Recognition of a bacterial helicase by a nanobody

The target was a bacterial protein annotated as a superfamily II DNA or RNA helicase, possibly a single domain of one. Its site comprised an N-terminal loop bearing A6, F7 and Y12, a helix with acidic E18 and D22, strand residues including L25, H110 and M124, and the acidic tail E127 to D129.

Target sequence: MPNDKAFGNVIYSYSRAEAIADGVLVDVTEQAKATGFKLPTVVTDNLYHHYIEPPAGLAGEGQSVTGRLHDLLTLALFAAKRAVNSDRVYFKVAFLMTPGHTETVEVIAHIGPGDSAEPVLTIMLPEDD

Starting nanobody: QVQLVESGGSLVQPGGSLRLSCAASGRTTNVFIMGWFRQAPGKEREFVAAINLVRGTTNYADSAKGRFTLSRDNTKNTVYLQMNSLKPDDTAVYYCAAERMSLANVPEGGKSYWGQGTQVTVSS

Structure prediction before any mutation:
Amino acid sequence: MPNDKAFGNVIYSYSRAEAIADGVLVDVTEQAKATGFKLPTVVTDNLYHHYIEPPAGLAGEGQSVTGRLHDLLTLALFAAKRAVNSDRVYFKVAFLMTPGHTETVEVIAHIGPGDSAEPVLTIMLPEDD
Amino acid sequence: QVQLVESGGSLVQPGGSLRLSCAASGRTTNVFIMGWFRQAPGKEREFVAAINLVRGTTNYADSAKGRFTLSRDNTKNTVYLQMNSLKPDDTAVYYCAAERMSLANVPEGGKSYWGQGTQVTVSS
Repeated sequence: MPNDKAFGNVIYSYSRAEAIADGVLVDVTEQAKATGFKLPTVVTDNLYHHYIEPPAGLAGEGQSVTGRLHDLLTLALFAAKRAVNSDRVYFKVAFLMTPGHTETVEVIAHIGPGDSAEPVLTIMLPEDD
Repeated sequence: QVQLVESGGSLVQPGGSLRLSCAASGRTTNVFIMGWFRQAPGKEREFVAAINLVRGTTNYADSAKGRFTLSRDNTKNTVYLQMNSLKPDDTAVYYCAAERMSLANVPEGGKSYWGQGTQVTVSS
């Protein structure tokens, strides 16, 4: 029974640039700079479209992509400042999902190598990991 | 986390056709590649075909080109290997494989999952 990597580097690999082009990762580097992150930064598609884009029914509740993304990135920065000797930090973000109802979501920020081995930041849900 | 179930293997005469199926279940979010390997008795496992589930692009081993076609259903949870013009050399256990990738680990690669295999025998 085969028990090792199936496809490896020999047949196919999937780059971070390809993931961004496909929309699997959403590039938020410019927004991250505004909150103090100096690294190339992405948010996963699942996190972005489920939580950063305001759900329907929040008209008039002051919700925007810009505001929700800023909240996420600000909390990620605070969490990262407290972490030592780790490439992963876990933190919680509360998002308004319907009028009067927030959902508290566990989020992961990960620092790792990009396509050229440069440090990059990926912000994701636990299911993306 | 990902379970793969193959079906469709059987005994067939040379020149015949078979269609293998592989159904994925479990944590199939972020399965980016699915495909097929085969292993004949006394030989090393060899690559047959793979499909990128995001882009739909396929890759084939030289031994499969022109005879085998890899496709997927609309849900991306099932892939099919249509095998035509079968030869005795195609006799093997065929294994489905999938690669699931943590989005934190792009481009470092993912974790591989394997089915239990389905026997294809091409004999006159």

Numbering runs sequentially along each chain, without an antibody scheme. Mutations belong to the binder, and their contact partners to the target. Nothing was measured: all structures and binding effects are computational predictions. Each variant was compared with the parent sequence, the best design up to that point.

I33L/V106Y altered a CDR1 residue that rested against target F7 and a CDR3 residue that met S15 and R16. The pair was predicted to be affinity-reducing. No reliable complex emerged, so the new contacts were unknown. Tyrosine may have been too large, or leucine the wrong shape.

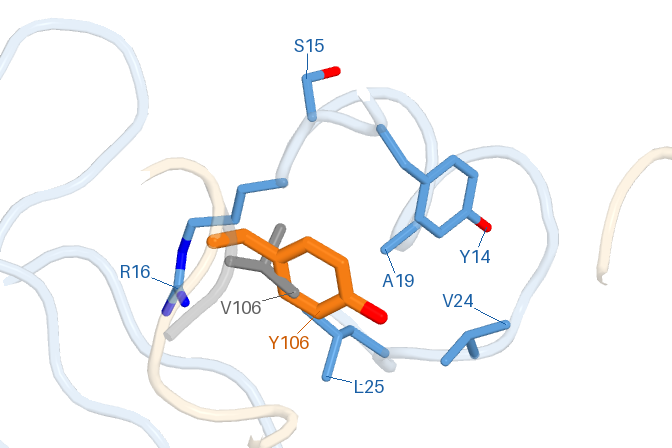
V106Y near target S15 and R16, with the old side chain gray, the new one orange and target residues blue. Throughout, dashed lines are the polar contacts of just the one model drawn; the text goes by what most predictions agree on, which may be fewer bonds.

N59E changed a CDR2 residue with no consistent target contact. In the model, it left the binder about as sticky as before. The glutamate only grazed I11, and its charge apparently found no partner.

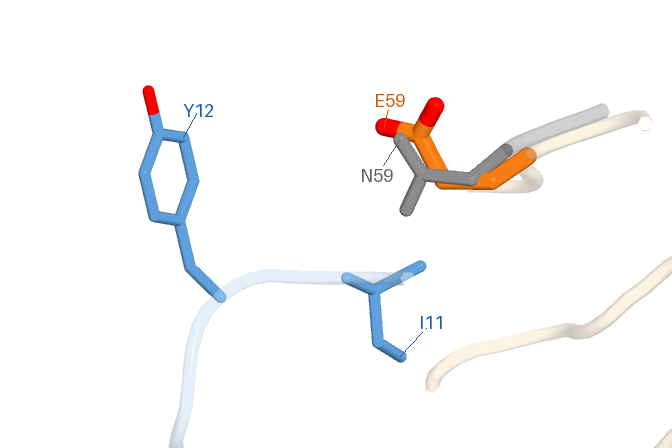
N59E beside target I11 and Y12.

N105K replaced a CDR3 residue in marginal contact with target R88. Compared with the parent sequence, it was predicted to preserve affinity. The lysine lay near the similarly charged R88, and binder V106 lost contact with R16. A flexible side chain at the rim may have softened any repulsion.

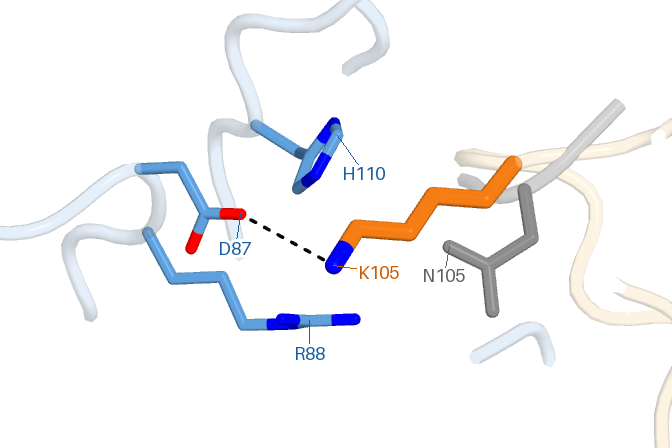
N105K near target D87, R88 and H110.

L103F/P107D changed two CDR3 residues. L103 nestled among target V24, L25, T44 and D128 and shared a backbone hydrogen bond with D128, while P107 lay against S15 and G114. The predicted interaction suffered, and the binder could not be placed with confidence. A rigid ring may have fitted the leucine's niche poorly, or aspartate may have been unwelcome on this acidic target.

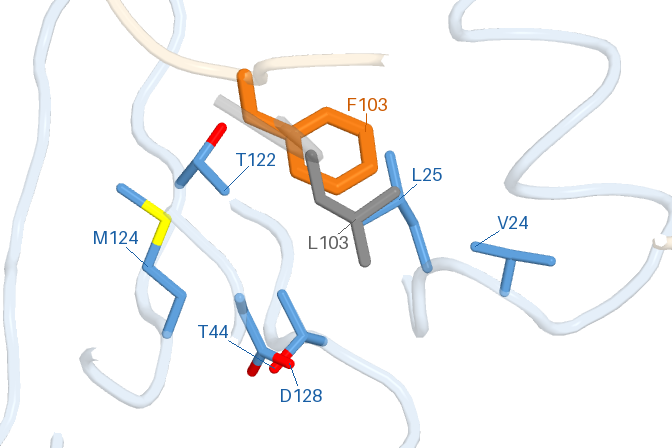
L103F among target V24, L25, T44 and D128.

S102H/A104L, also in CDR3, replaced a serine hydrogen-bonded to target D129 and an alanine set against H110 and M124. The computed effect was affinity-reducing, with no dependable binding geometry. Both side chains grew, so crowding at either position was plausible.

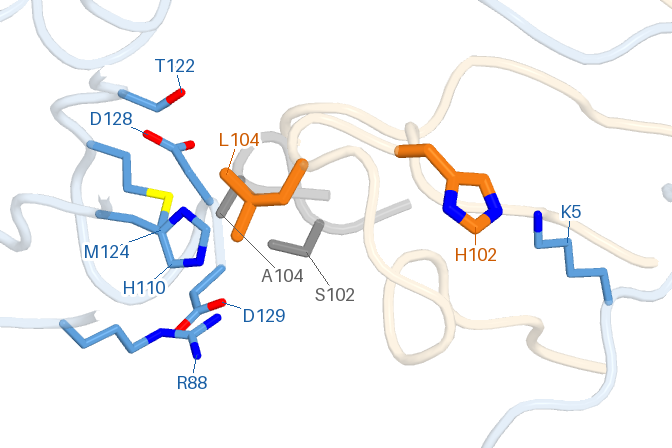
S102H and A104L near target H110, M124 and D129.

V54N/V106I exchanged a CDR2 valine touching target D22 and the CDR3 valine beside S15 and R16. The modelled binder was about as sticky as its parent. N54 only brushed Y14, D22 and V24. I106 kept the valine's partners and added Y14, while binder L103 lost L25. Small gains and losses may have cancelled.

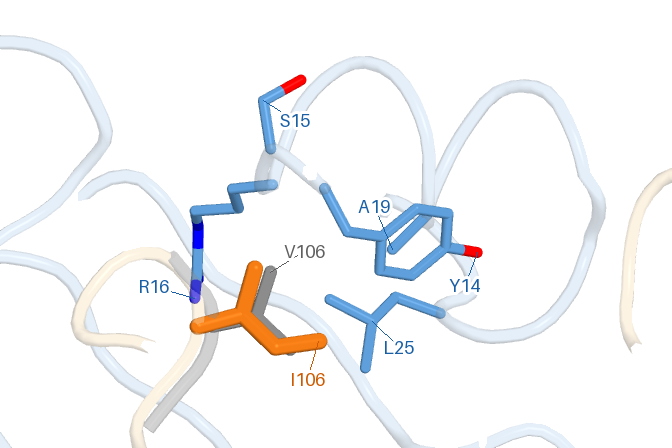
V106I beside target Y14, S15 and R16.

R100L/E108Q altered two charged CDR3 residues: R100 hydrogen-bonded to the backbone of target E127, and E108 lay against P113. Relative to the parent sequence, the variant was predicted to reduce affinity, and its placement was uncertain. Leucine could not supply the arginine's hydrogen bond or complement the acidic tail, although E108Q may also have contributed.

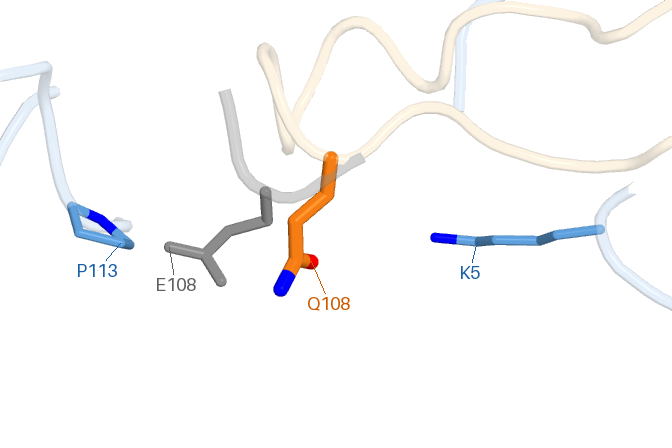
E108Q near target K5 and P113.

R55S/S102F replaced the CDR2 arginine that formed salt bridges with target E18 and D22, together with the serine bonded to D129. The computed interaction suffered, and no trustworthy arrangement was found. Serine could not form a salt bridge, nor phenylalanine a side-chain hydrogen bond, so either loss might have been responsible.

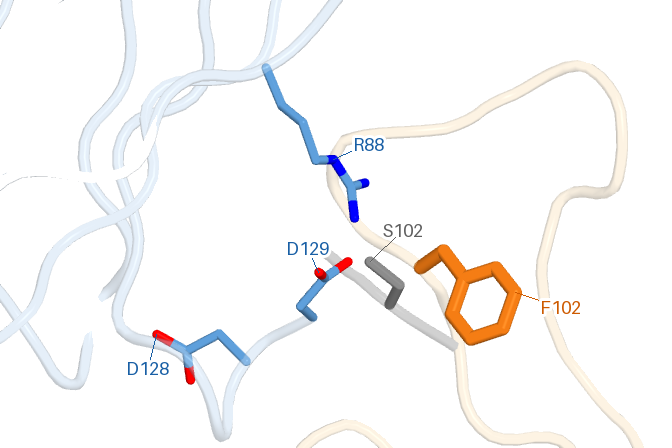
S102F near target R88, D128 and D129.

A50L/E99K changed residues in CDR2 and CDR3 that both bordered target F7. The pair was predicted to be affinity-neutral. Both replacements still met F7, L50 reached V10, and binder V54 and R55 gained Y14. However, binder I33 and F47 lost F7, and R100 lost its bond to E127. The interface seemed to have traded contacts without net gain.

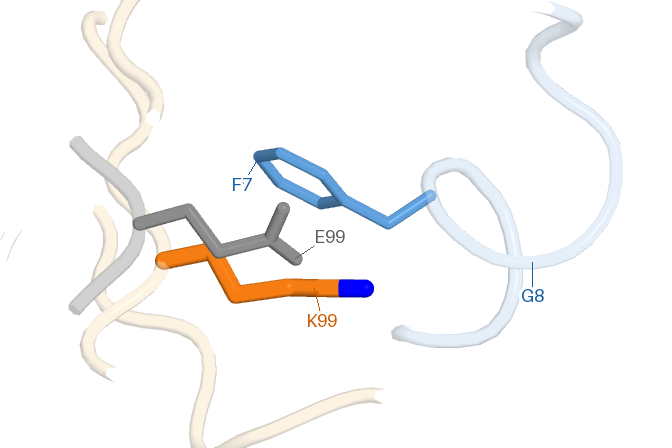
E99K beside target F7 and G8.

S102T/S112T added a methyl group to each of two CDR3 serines. S102 bonded to target D129, while S112 lay against K5 and A6 and bonded to the A6 backbone. The binder was predicted to become much less sticky, with no credible docked structure. Since the hydroxyls remained, at least one position probably lacked room for branching.

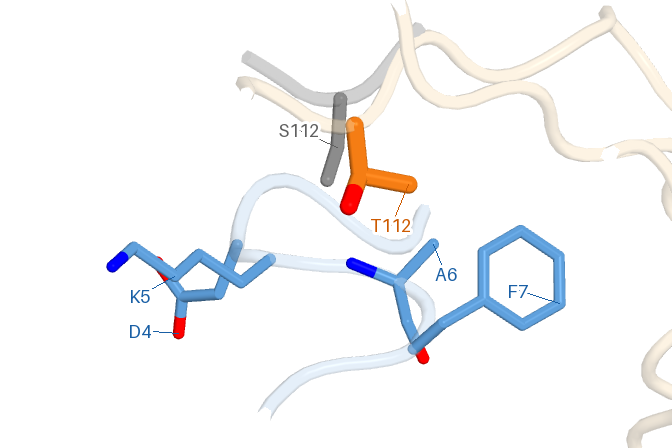
S112T, laid onto the earlier design's pose, near target D4, K5, A6 and F7.

N52F replaced a CDR2 asparagine hydrogen-bonded to target Y12. Compared with the parent sequence, it was predicted to enhance affinity. The new ring settled against Y12, suggesting that burying nonpolar surface here outweighed the lost hydrogen bond. This variant became the parent sequence.

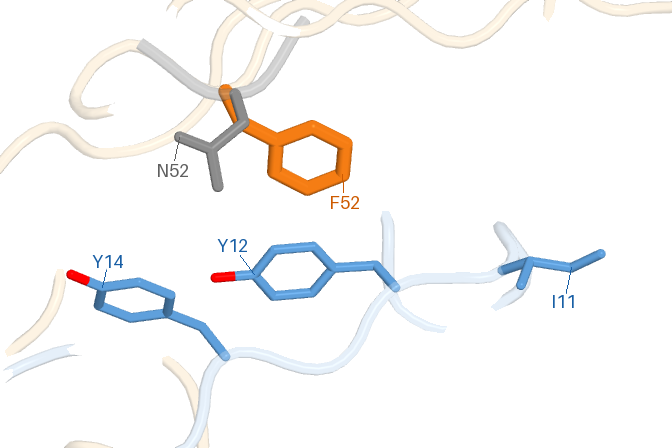
N52F beside target I11, Y12 and Y14.

G35R introduced a long, charged side chain where a CDR1 glycine had only skimmed target F7. The predicted interaction suffered severely, and no convincing complex formed. Arginine probably intruded on the nonpolar space that received F7.

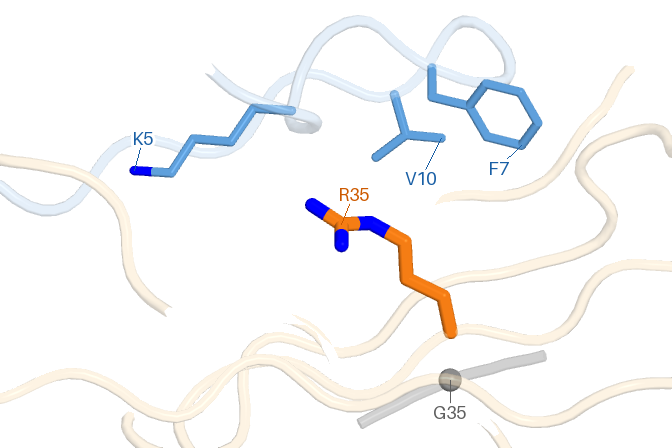
G35R near target K5, F7 and V10.

R55W/S112N replaced the arginine paired with target E18 and D22 and the serine that now bonded to the backbones of D4 and A6. The computed effect was strongly affinity-reducing, and the new contacts could not be established. Tryptophan removed the positive charge, while asparagine may have been too large for the close approach to the backbone.

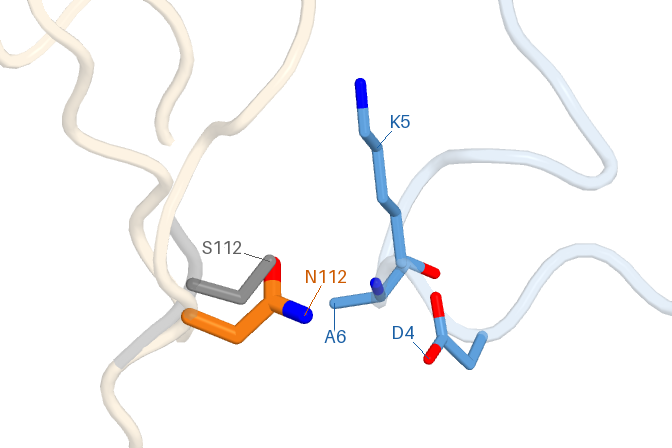
S112N near target D4, K5 and A6.

R55A alone truncated the arginine that bridged to target E18 and D22. The modelled binder became far less sticky and lacked a well-defined position. This isolated R55 as important, most likely for its charge pairing, consistent with the serine and tryptophan variants.

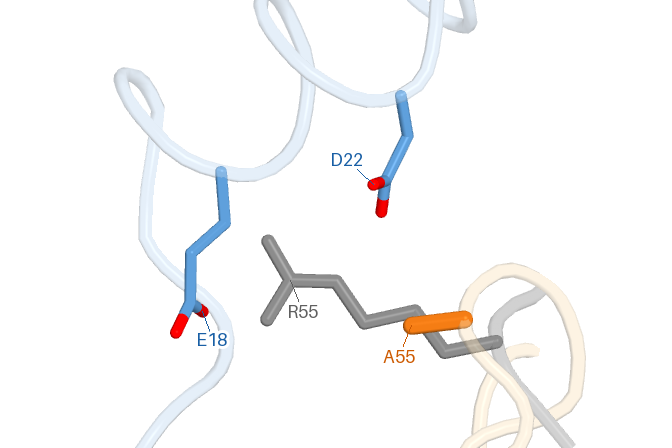
R55A opposite target E18 and D22.

F32L/P107N changed a CDR1 phenylalanine that by then had no stable contact and a CDR3 proline that lightly touched target Y14, P113, G114 and D115. Against the parent sequence, the pair was predicted to enhance affinity. L32 fitted against Y14 and V24, while N107 made only glancing contacts, including S13 and S15. Binder N30 lost a backbone bond to D128, and R55 no longer leaned on E18. The leucine's nonpolar fit was a plausible cause, but neither mutation was tested alone. Both were carried forward.

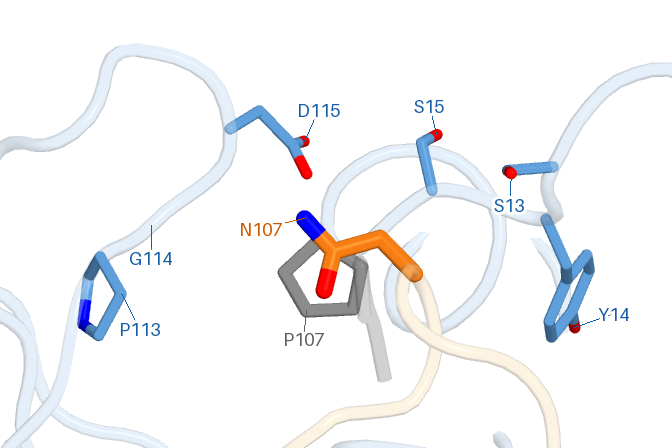
P107N near target S13, S15, G114 and D115.

M101F/A104S altered a CDR3 methionine that scarcely reached target D128 and the alanine against H110 and M124. The predicted interaction benefited. F101 met Y14, S104 kept the alanine's partners and added T122, and binder L103 made contact with L25. Aromatic contact, a snug small side chain, or both may have helped. This variant became the parent sequence.

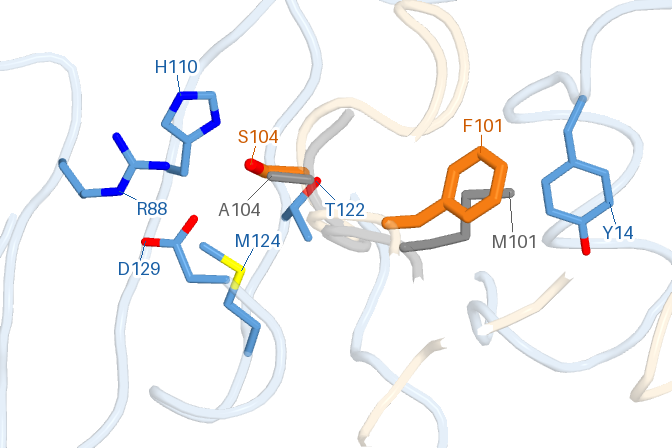
M101F and A104S near target Y14, H110, T122 and M124.

T29I/N59E changed a CDR1 threonine at the fringe of target N46, E127 and D128, and the CDR2 asparagine that now rested against I11. The computed effect was affinity-neutral. I29 lay against E127 and E59 kept I11, but binder E99 lost hydrogen bonds to the A6 and F7 backbone. Neither new side chain seemed to meet a chemically complementary partner.

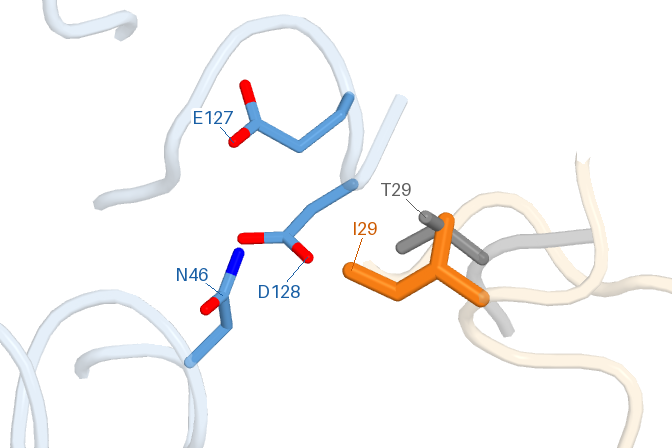
T29I near target N46, E127 and D128.

R100Y/L103Y replaced the CDR3 arginine bonded to the target E127 backbone and the leucine among V24, L25, T44 and D128. The binder was predicted to become much less sticky. Y100 had no persistent contact. Y103 kept the leucine's neighbours and hydrogen-bonded to D45, but lost the backbone bond with D128. Binder F101 shifted from Y14 to V24, V106 gained S15, and N30 and E99 lost bonds to D128 and A6. CDR3 had apparently been displaced, though the responsible mutation was not identified.

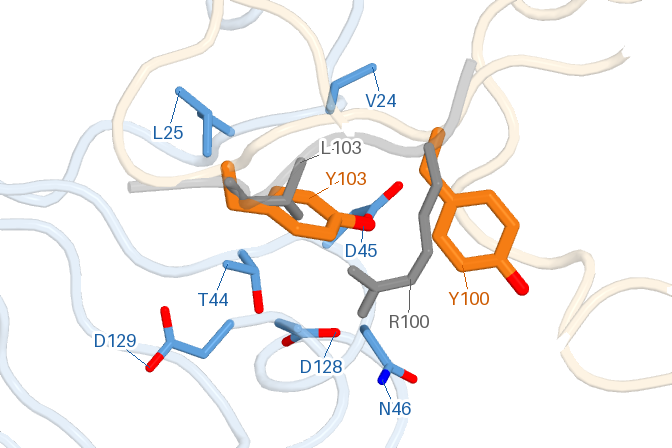
R100Y and L103Y near target V24, L25, D45 and D128.

The best design overall carried F32L/N52F/M101F/A104S/P107N. It was predicted to bind far better than the starting nanobody, with moderate confidence in the modelled interface.

Final sequence: QVQLVESGGSLVQPGGSLRLSCAASGRTTNVLIMGWFRQAPGKEREFVAAIFLVRGTTNYADSAKGRFTLSRDNTKNTVYLQMNSLKPDDTAVYYCAAERFSLSNVNEGGKSYWGQGTQVTVSS

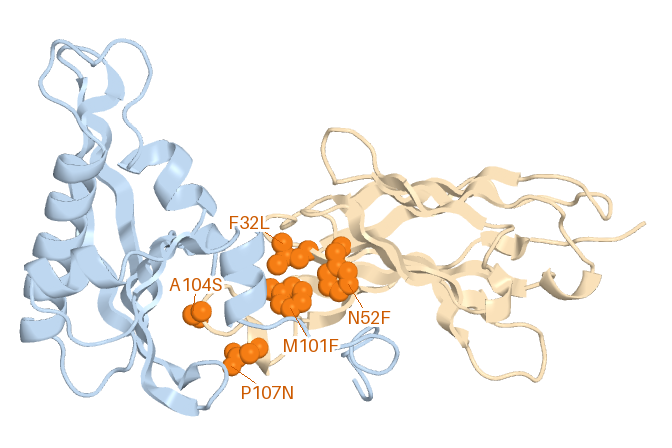
The final complex, with the target pale blue, the binder pale orange and side chains differing from the start as orange spheres.

The predictions favored a nonpolar cradle for target A6 and F7, built from binder I33, F37, F47, A50, A97 and W114, with glycine at 35 and E99 bonding to the target backbone. They also favored hydrophobic cover for target I11, Y14 and V24, provided in the final model by binder L32, F52 and F101. Of these, only F52 was tested alone.

The acidic surfaces called for polar partners: binder R55 paired with D22, R100 bonded to the E127 backbone, and S102 bonded to D129. In the rest of CDR3, the models favored leucine at 103, a small residue at 104 and serine at 112, and accommodated neutral asparagine at 107. Positions 59 and 105 tolerated the charges tried. The clearest changes to avoid were removing R55 and placing arginine at 35. Aromatics at 103, replacement of R100 and enlargement of S102 or S112 also accompanied weaker predicted binding, though only ever in paired mutations.